# Designing a minibinder against a Micromonospora UbiC-associated domain

The target is a UbiC transcription regulator-associated domain-containing protein from Micromonospora.

Target sequence: MGQPRWNTTSDRYLSPTVGDAWAAEAAASGQRGTQRILDATTLPAPDDIAQMLGLPAGASVVRRRRLILADDQPVELATSYWAASLADLTVLGDPQKIPGGTARFLAELGYHPVEVREDLTARMSTTEEEMVLQGRVPQLVQSEPVLVLTRIQLDESGQPFQVDVNVMREGQHTRYVRQAG

Starting minibinder: SEKLEFLQEQAQKIQELLAQAKERFEEFKKDGGSGGSFDKFLEEALKEIAEELLKIEEELEKKGFSKETIDKFMLDLNIEVIKFVFEVERLWR

The predicted pose of the binder on its target:
């Protein structure tokens, strides 16, 4: 008998067949969902990102950061990381919207998540997060509570291929549903 | 229209400040600036830009733009500033 089955509202962001998952989620709540690409670049990995991706300290990653909006209001800063050996010189490092989404692109390269690990924490925002989420320069921002979803996607070999750090403003949520018995 | 031209003029002011900050960043790199001096460079550049952003928001209010229009316009300007910060931090490291 297998483990209890459950799902999350984040599952649609893993699907290679769903177009704009955020727009669909926002529309289900009667809102218009949009996003802005803040950057997409190659850089030395932060230490914790390198550890989560199973990379040596200082290894290069591609980082892609997006501002997520509901009715034109910032609600989440979404940051994705991949090893540069996977993602460098691909559309993942291009600061344009990726047609079909990143999950489809990765699936076409043979990367499919067979295990997804999600850690959810609450904390106060950093100054960088405040700049992005409040749309103001550091002198004008204030600390606010945020909900941080950290997700690691692992392939069939048990190798992590993507890390996401999603910083959500107050009022955002992730729903988990599982069979109680 | 007069309102669209005014918005374009305000956006140009920020683009000019960002261009000046990029030039100063390139000079800072050539001079072999230290890590401590990079933090000071960024703080001074952002302070100058923040002062202009406050003035722009006040002028839009005085000109009778709707809150919705002001919020969208100011968000666009701040995103450009954020992109500048991300770029120079990456290039410095």

All structures and effects on binding described here are computed predictions, not measurements.

## The binder's second and third helices

The first round makes the replacements L46Q+F86G, and the predicted interaction with the target suffers. In the template, the best design so far, binder Leu46 in helix 2 rests against target Pro138, while Phe86 in helix 3 lies among target Leu38, Asp39, Arg65 and Glu128. The variant has no dependable pose. Either lost hydrophobic contact could matter, and glycine also tends to destabilize helices.

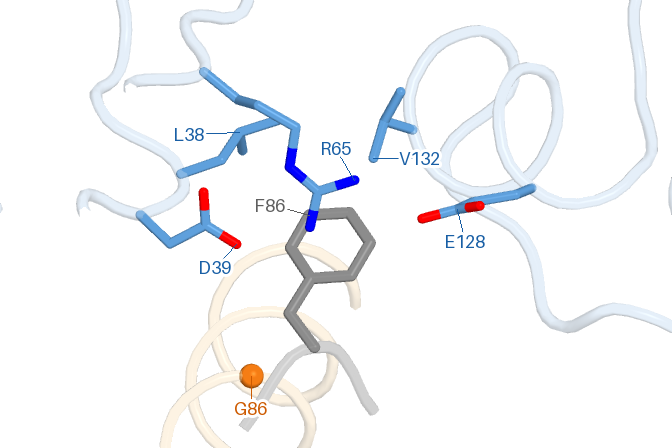
F86G beside target Leu38, Arg65 and Glu128, with the old side chain gray, the new one orange and target residues blue. Each close-up shows one of several predicted models, with close polar atoms joined by dashes; the description keeps to bonds found in a majority of the models.

The modelled grip of the L53I+L75A variant loosens. Binder Leu53 only grazes target Val137, and Leu75 skims target Leu67, Pro74 and their neighbors. Such light contacts hardly explain why the variant cannot be placed reliably, though the leucines may also support the binder's fold.

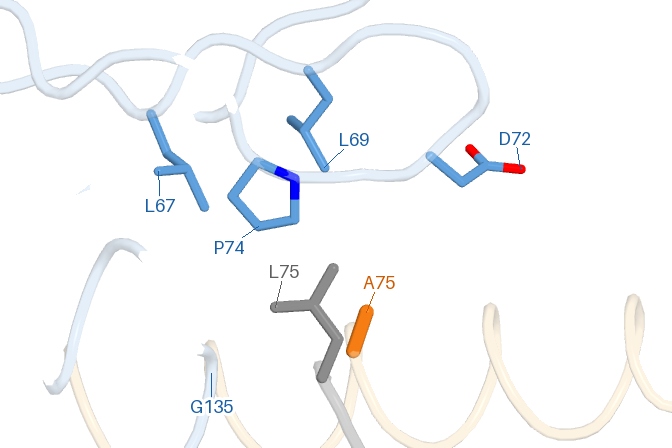
L75A beside target Leu67, Leu69 and Pro74.

For E43D+K47R, predicted binding is about flat. Both helix 2 positions originally brush target Gln139. Binder Asp43 now hydrogen-bonds to it and Arg47 stays peripheral, while binder Lys83 leaves target Leu38. Hydrogen bonds at an exposed edge compete with water, which may limit their value. The starting design remains the template.

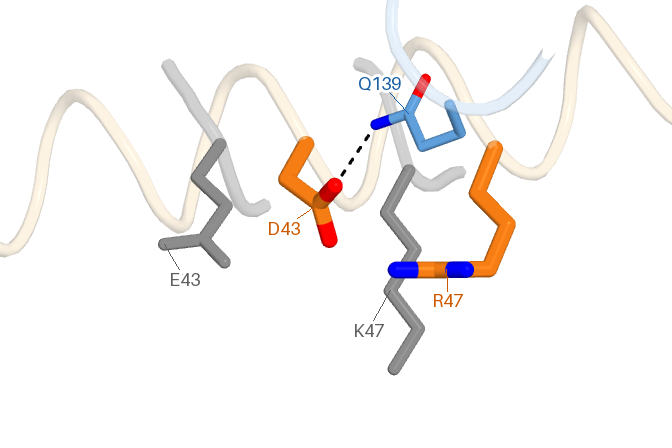
E43D+K47R beside target Gln139.

With K83S+E89L, the computed hold on the target loosens sharply, and no convincing pose emerges. In helix 3, binder Lys83 had leaned on target Leu38, while Glu89 sat near the like charge of target Glu128. Removing that repulsion ought to help, so the contacts explain little. Serine's poor helix propensity or an exposed leucine might contribute.

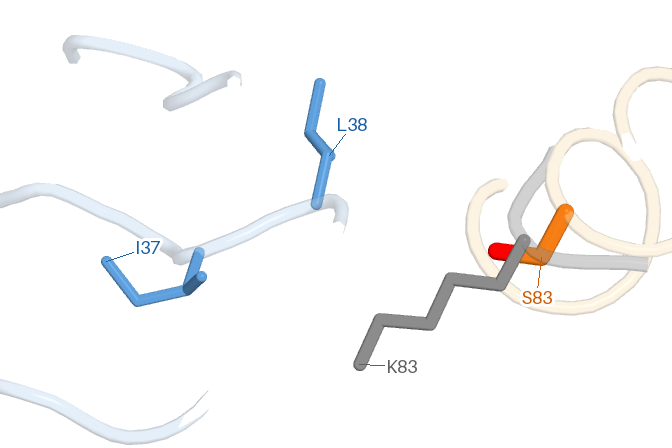
K83S beside target Ile37 and Leu38.

E57I+I82F produces much looser predicted binding than the template. Binder Glu57, in helix 2, can no longer form its salt bridge with target Arg136. In helix 3, a bulky ring replaces Ile82, which had nestled against target Met131 and Val132. Charge loss and crowding are both plausible causes, but no trustworthy pose is available to examine.

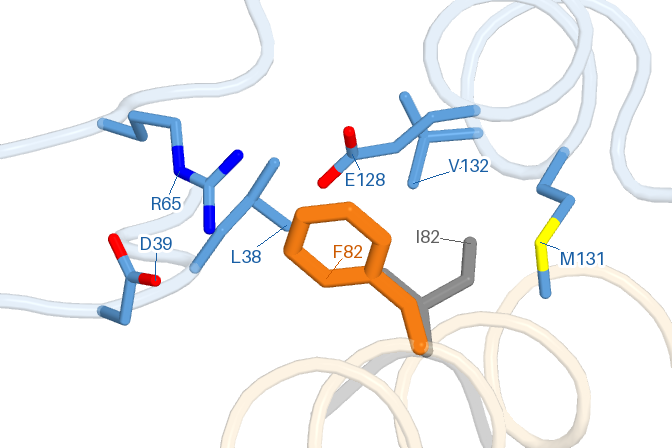
I82F beside target Glu128, Met131 and Val132.

## The surface around target Arg65, Glu128 and Met131

A50F+F86Y likely favors complex formation, and the variant becomes the template. Binder Ala50 had touched target Val137, whereas Phe50 reaches target Met131 and Pro138, nonpolar partners well suited to a ring. Binder Tyr86 keeps the contacts of phenylalanine and adds hydrogen bonds to target Arg65 and Glu128.

The pose also shifts. Binder Leu75 settles against target Leu67, Val132 and Gly135, while binder Leu46 leaves target Pro138 and binder Asn78 leaves target Gly135. The gain cannot be assigned to either replacement alone.

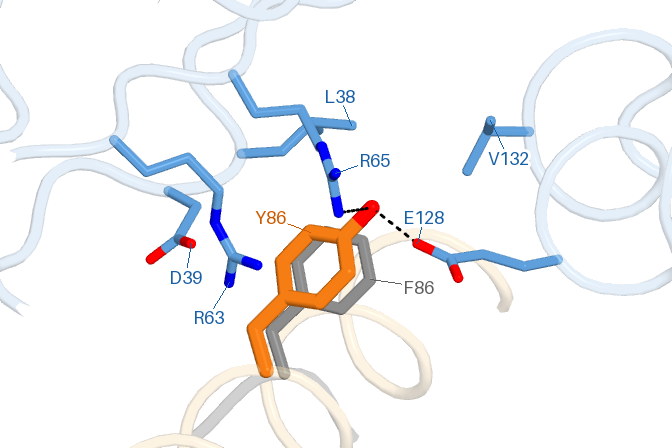
F86Y beside target Leu38, Arg65 and Glu128.

The interaction between the target and the Y86W+R90D variant is predicted to benefit. Binder Trp86 still lies against target Leu38, Asp39 and Arg65, and hydrogen-bonds to Glu128, though no longer to Arg65. One helical turn along, binder Arg90 had hydrogen-bonded to target Thr41, whereas Asp90 forms a salt bridge with target Arg63. A broad ring followed by an acid appears to suit this arginine-rich strand surface, and both are carried forward.

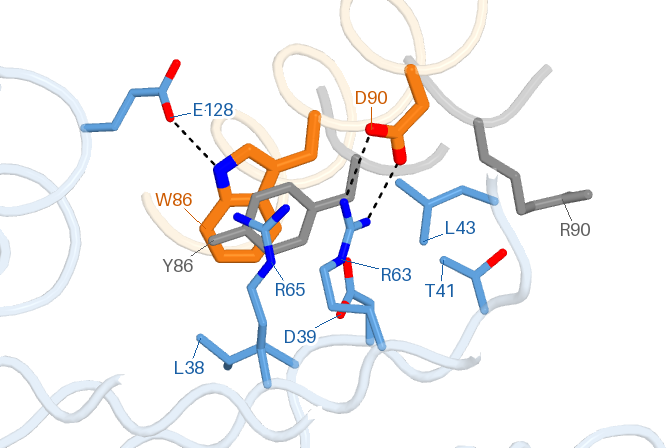
Y86W+R90D beside target Leu38, Arg63, Arg65 and Glu128.

The grip of the E57I+V85Y variant is expected to loosen greatly. Binder Ile57 exchanges the salt bridge with target Arg136 for contact with Val137. In helix 3, Tyr85 presses against target Glu128, which Val85 had scarcely reached. The added contact evidently does not compensate. Two poor variants now share E57I, which casts suspicion on the lost bridge without isolating it.

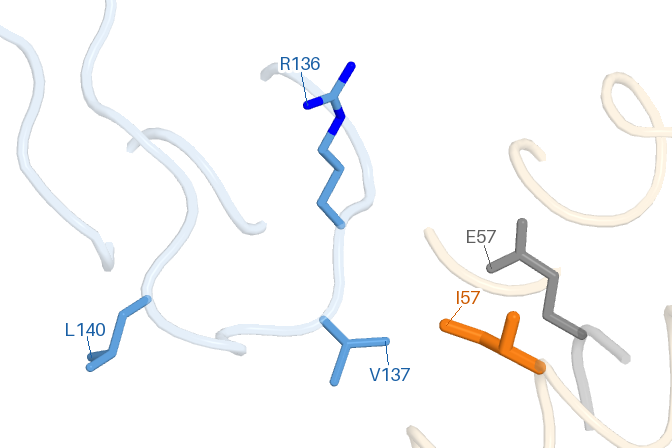
E57I beside target Arg136, Val137 and Leu140.

For I82V+E89R, predicted binding is up, giving a new template. Binder Val82 preserves isoleucine's contacts with target Glu128, Met131 and Val132 using one carbon fewer. Binder Arg89 turns the repulsion with target Glu128 into a salt bridge. Alongside these changes, binder Val85 meets Glu128, Trp86 gives up its hydrogen bond to that residue, and Phe50 gains a backbone hydrogen bond to target Gln139. Charge complementarity is an attractive explanation, although the smaller valine may also ease the fit.

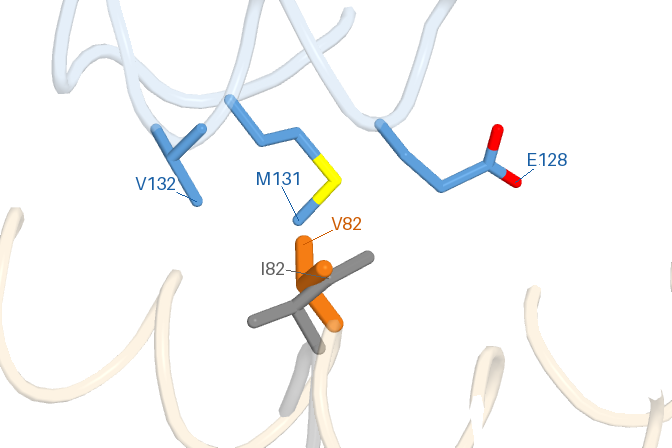
I82V beside target Glu128, Met131 and Val132.

## The polar margins and the strand bearing target Leu38

With E52Q+K83Q, the modelled hold is essentially unchanged, and the template stays. Binder position 52, in helix 2, has no lasting target contact as either residue. Binder Gln83 replaces lysine's contact with target Leu38 by a hydrogen bond to that residue's backbone. This looks like an even exchange, suggesting that position 83 needs no positive charge.

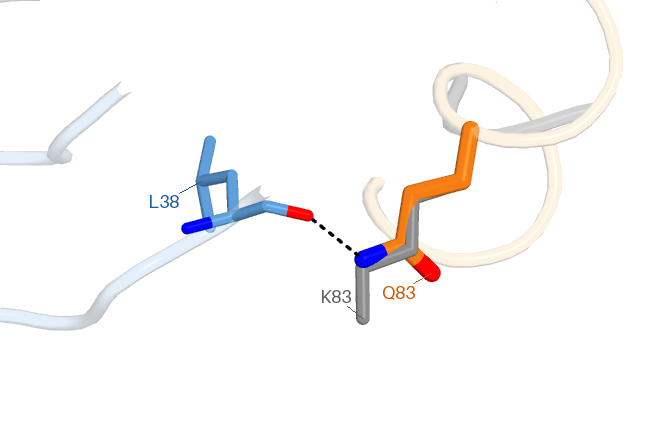
K83Q beside target Leu38.

Q8A+R93Q produces predicted binding about equivalent to the template's, and is not kept. Binder position 8 lies in helix 1 and position 93 at the chain's end. Neither engages the target steadily before or after replacement, consistent with the neutral result.

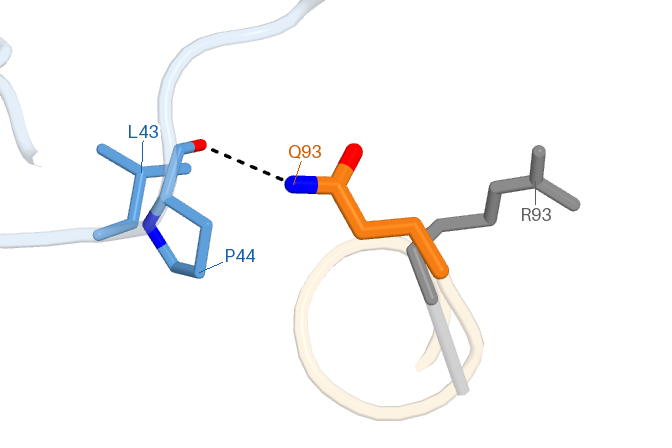
R93Q near target Leu43 and Pro44.

E57L+N78E likely disfavors complex formation. Binder Leu57 touches target Val137 but forfeits the bridge to Arg136. In helix 3, binder Asn78 had hydrogen-bonded to the backbone of target Met131 and Arg136, while Glu78 bonds to that of Arg136 and Val137. Binder Leu54 also slips from target Leu140 to Gln139, and binder Lys83 leaves target Leu38. A second hydrophobic residue at position 57 thus accompanies a decline, although burying an acid at 78 could also be costly.

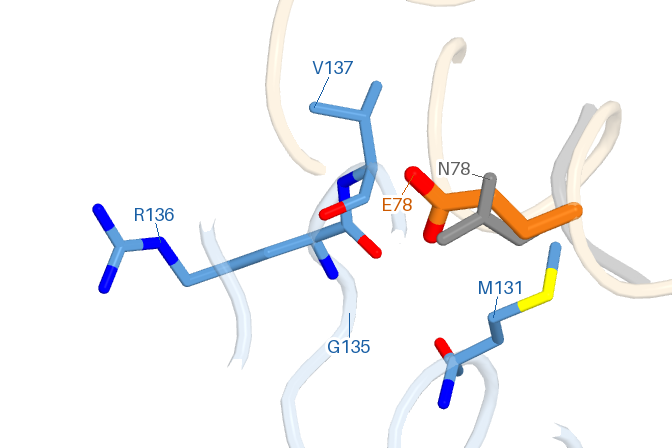
N78E beside target Met131, Arg136 and Val137.

The predicted interaction of the I79W+D90R variant with the target suffers severely. Binder Ile79, in helix 3, had contacted target Leu38. Trp79 hydrogen-bonds to that residue's backbone and spreads across target Asp39, Arg65 and Val132, while binder Lys83 and Trp86 both lose Leu38, and binder Leu54 loses target Leu140. Binder Arg90 abandons the bridge to target Arg63 and rests on target Leu43. The new ring may be displacing useful neighbors, and the charge reversal probably adds to the cost.

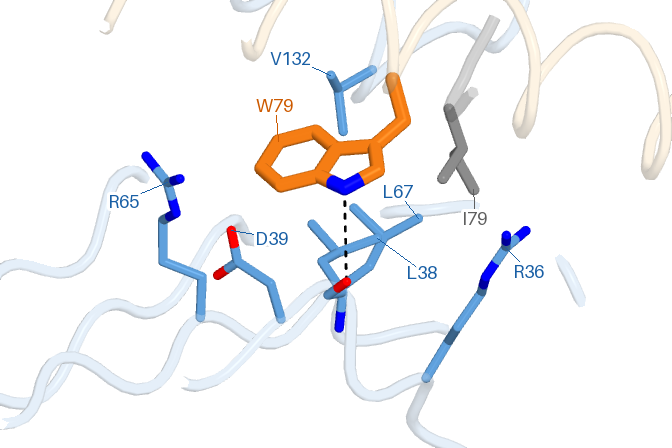
I79W beside target Leu38, Asp39, Arg65 and Val132.

## The target segment from Met131 to Leu140

The computed grip of the E51Q+L53Y variant loosens. In helix 2, binder Gln51 loses glutamate's faint contact with target Gln139, and Tyr53 meets target Val137 as leucine did. Binder Ile79 gains target Arg36, but Phe50 loses its backbone hydrogen bond and Leu54 parts from target Leu140. The larger ring may unseat the helix without finding a new partner.

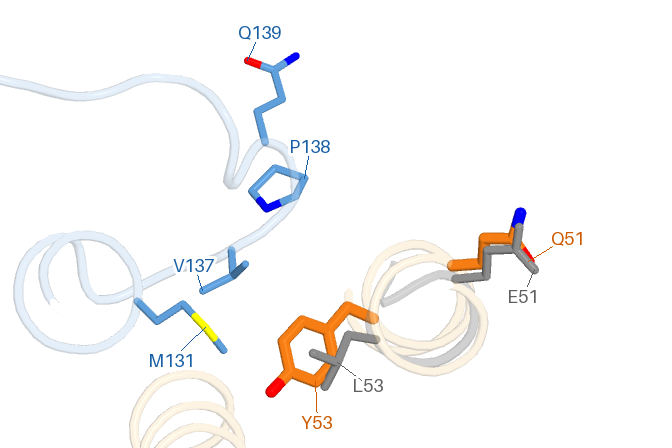
E51Q+L53Y beside target Val137, Pro138 and Gln139.

For L54S+N78M, predicted binding is down. Binder Leu54 had covered target Val137 and Leu140, which the small, polar serine hardly reaches. Binder Met78 lies along target Met131, Gly135, Arg136 and Val137 but lacks asparagine's hydrogen bonds to the target backbone. Binder Phe50 also loses its bond to target Gln139. Uncovering the hydrophobic patch is a plausible cause, though the two replacements cannot be separated.

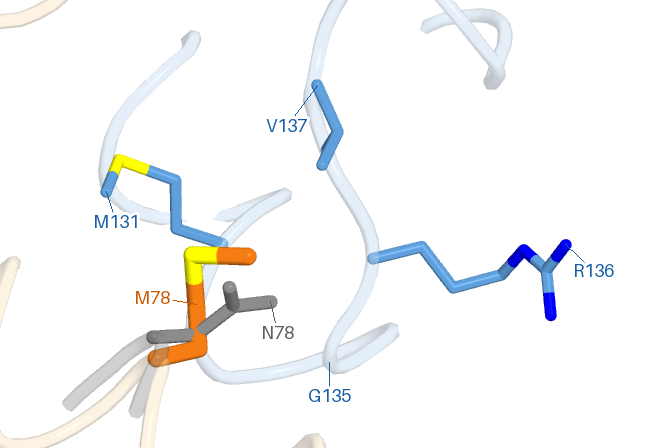
N78M beside target Met131, Gly135, Arg136 and Val137.

With L54M+K72M, the expected hold is about the same, and the template is retained. Binder Met54 keeps target Val137 and Leu140 covered and adds Gln139. In helix 3, binder Met72 loses lysine's salt bridge with target Asp72. The backbone hydrogen bonds involving binder Phe50 and Asn78 also give way to packing contacts. Unless gains and losses cancel, these polar links seem less important than hydrophobic cover at position 54.

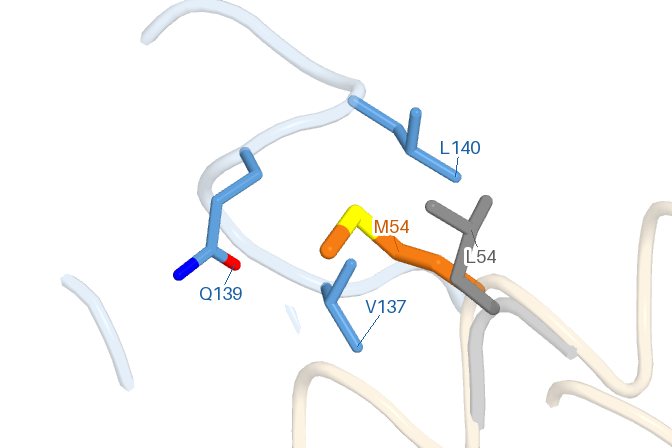
L54M beside target Val137, Gln139 and Leu140.

V82R+K83W produces far looser predicted binding than the template, with no reliable pose. Binder Val82 had fitted against target Glu128, Met131 and Val132, and Lys83 against target Leu38. Arginine could in principle pair with Glu128, but it brings length and charge to a partly nonpolar site, with a bulky tryptophan next door. Together with the I82F round, this suggests limited room at position 82.

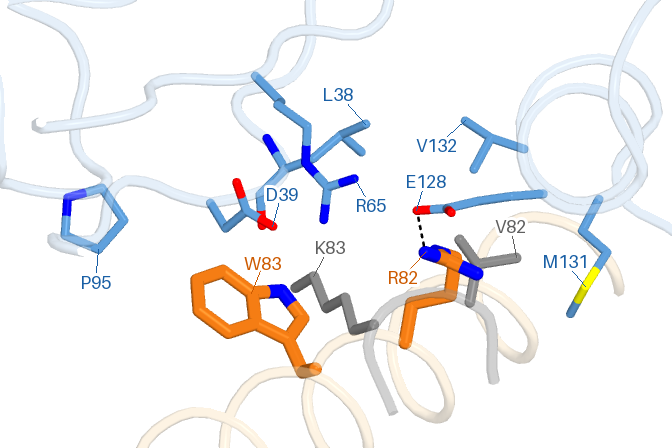
V82R+K83W beside target Leu38, Glu128, Met131 and Val132.

F50P+L53N likely disfavors complex formation, and strongly. Binder Pro50 touches only target Gln139, losing the ring's contacts with Met131 and Pro138 as well as the backbone hydrogen bond. Binder Asn53 merely skims target Val137, where leucine had sat firmly. In helix 3, binder Asn78 and Val82 lose packing against target Met131 and Glu128, respectively. Both replacements remove nonpolar surface, and proline probably distorts helix 2.

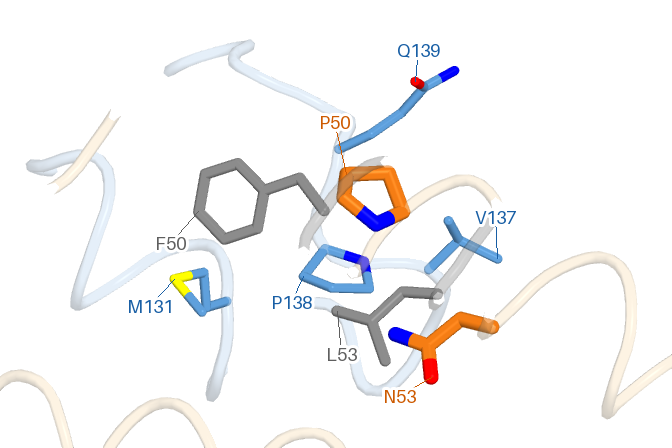
F50P+L53N beside target Met131, Val137, Pro138 and Gln139.

## The interface as a whole

The best design is the template established in the ninth round, which differs from the start by A50F+I82V+F86W+E89R+R90D. It is predicted to bind far better than the starting minibinder, and its interface is modelled with confidence.

Final sequence: SEKLEFLQEQAQKIQELLAQAKERFEEFKKDGGSGGSFDKFLEEALKEIFEELLKIEEELEKKGFSKETIDKFMLDLNIEVVKFVWEVRDLWR

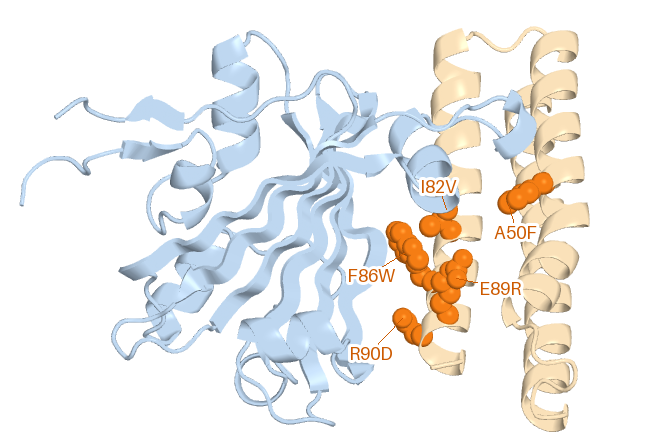
The final complex, with the target pale blue, the binder pale orange and side chains that differ from the start as orange spheres.

Because replacements come in pairs, preferences at single positions remain inferences. On binder helix 2, the predictions favor an aromatic ring at 50 against target Met131 and Pro138, leucine at 53, and leucine or methionine at 54 over target Val137 and Leu140. An acid at 57 complements target Arg136.

On binder helix 3, they favor aliphatic residues at 75 and 79 against target Leu67 and Leu38, a compact hydrophobic residue at 82 against target Met131 and Val132, and a large aromatic at 86 beside target Leu38 and Arg65. Around this core, the favored charges oppose the target's: binder Asp76 faces Arg36, Arg89 faces Glu128 and Asp90 faces Arg63. Asparagine at 78 suits the exposed target backbone, while binder positions 8, 43, 47, 52, 72 and 93 appear more tolerant.

The predictions argue against hydrophobic replacements for binder Glu57, bulky additions at 53, 79, 82, 83 or 85, small or polar substitutes for the contacting leucines, and glycine or proline in the binding helices. They favor well-fitted hydrophobic side chains bordered by complementary charges over extra contact for its own sake.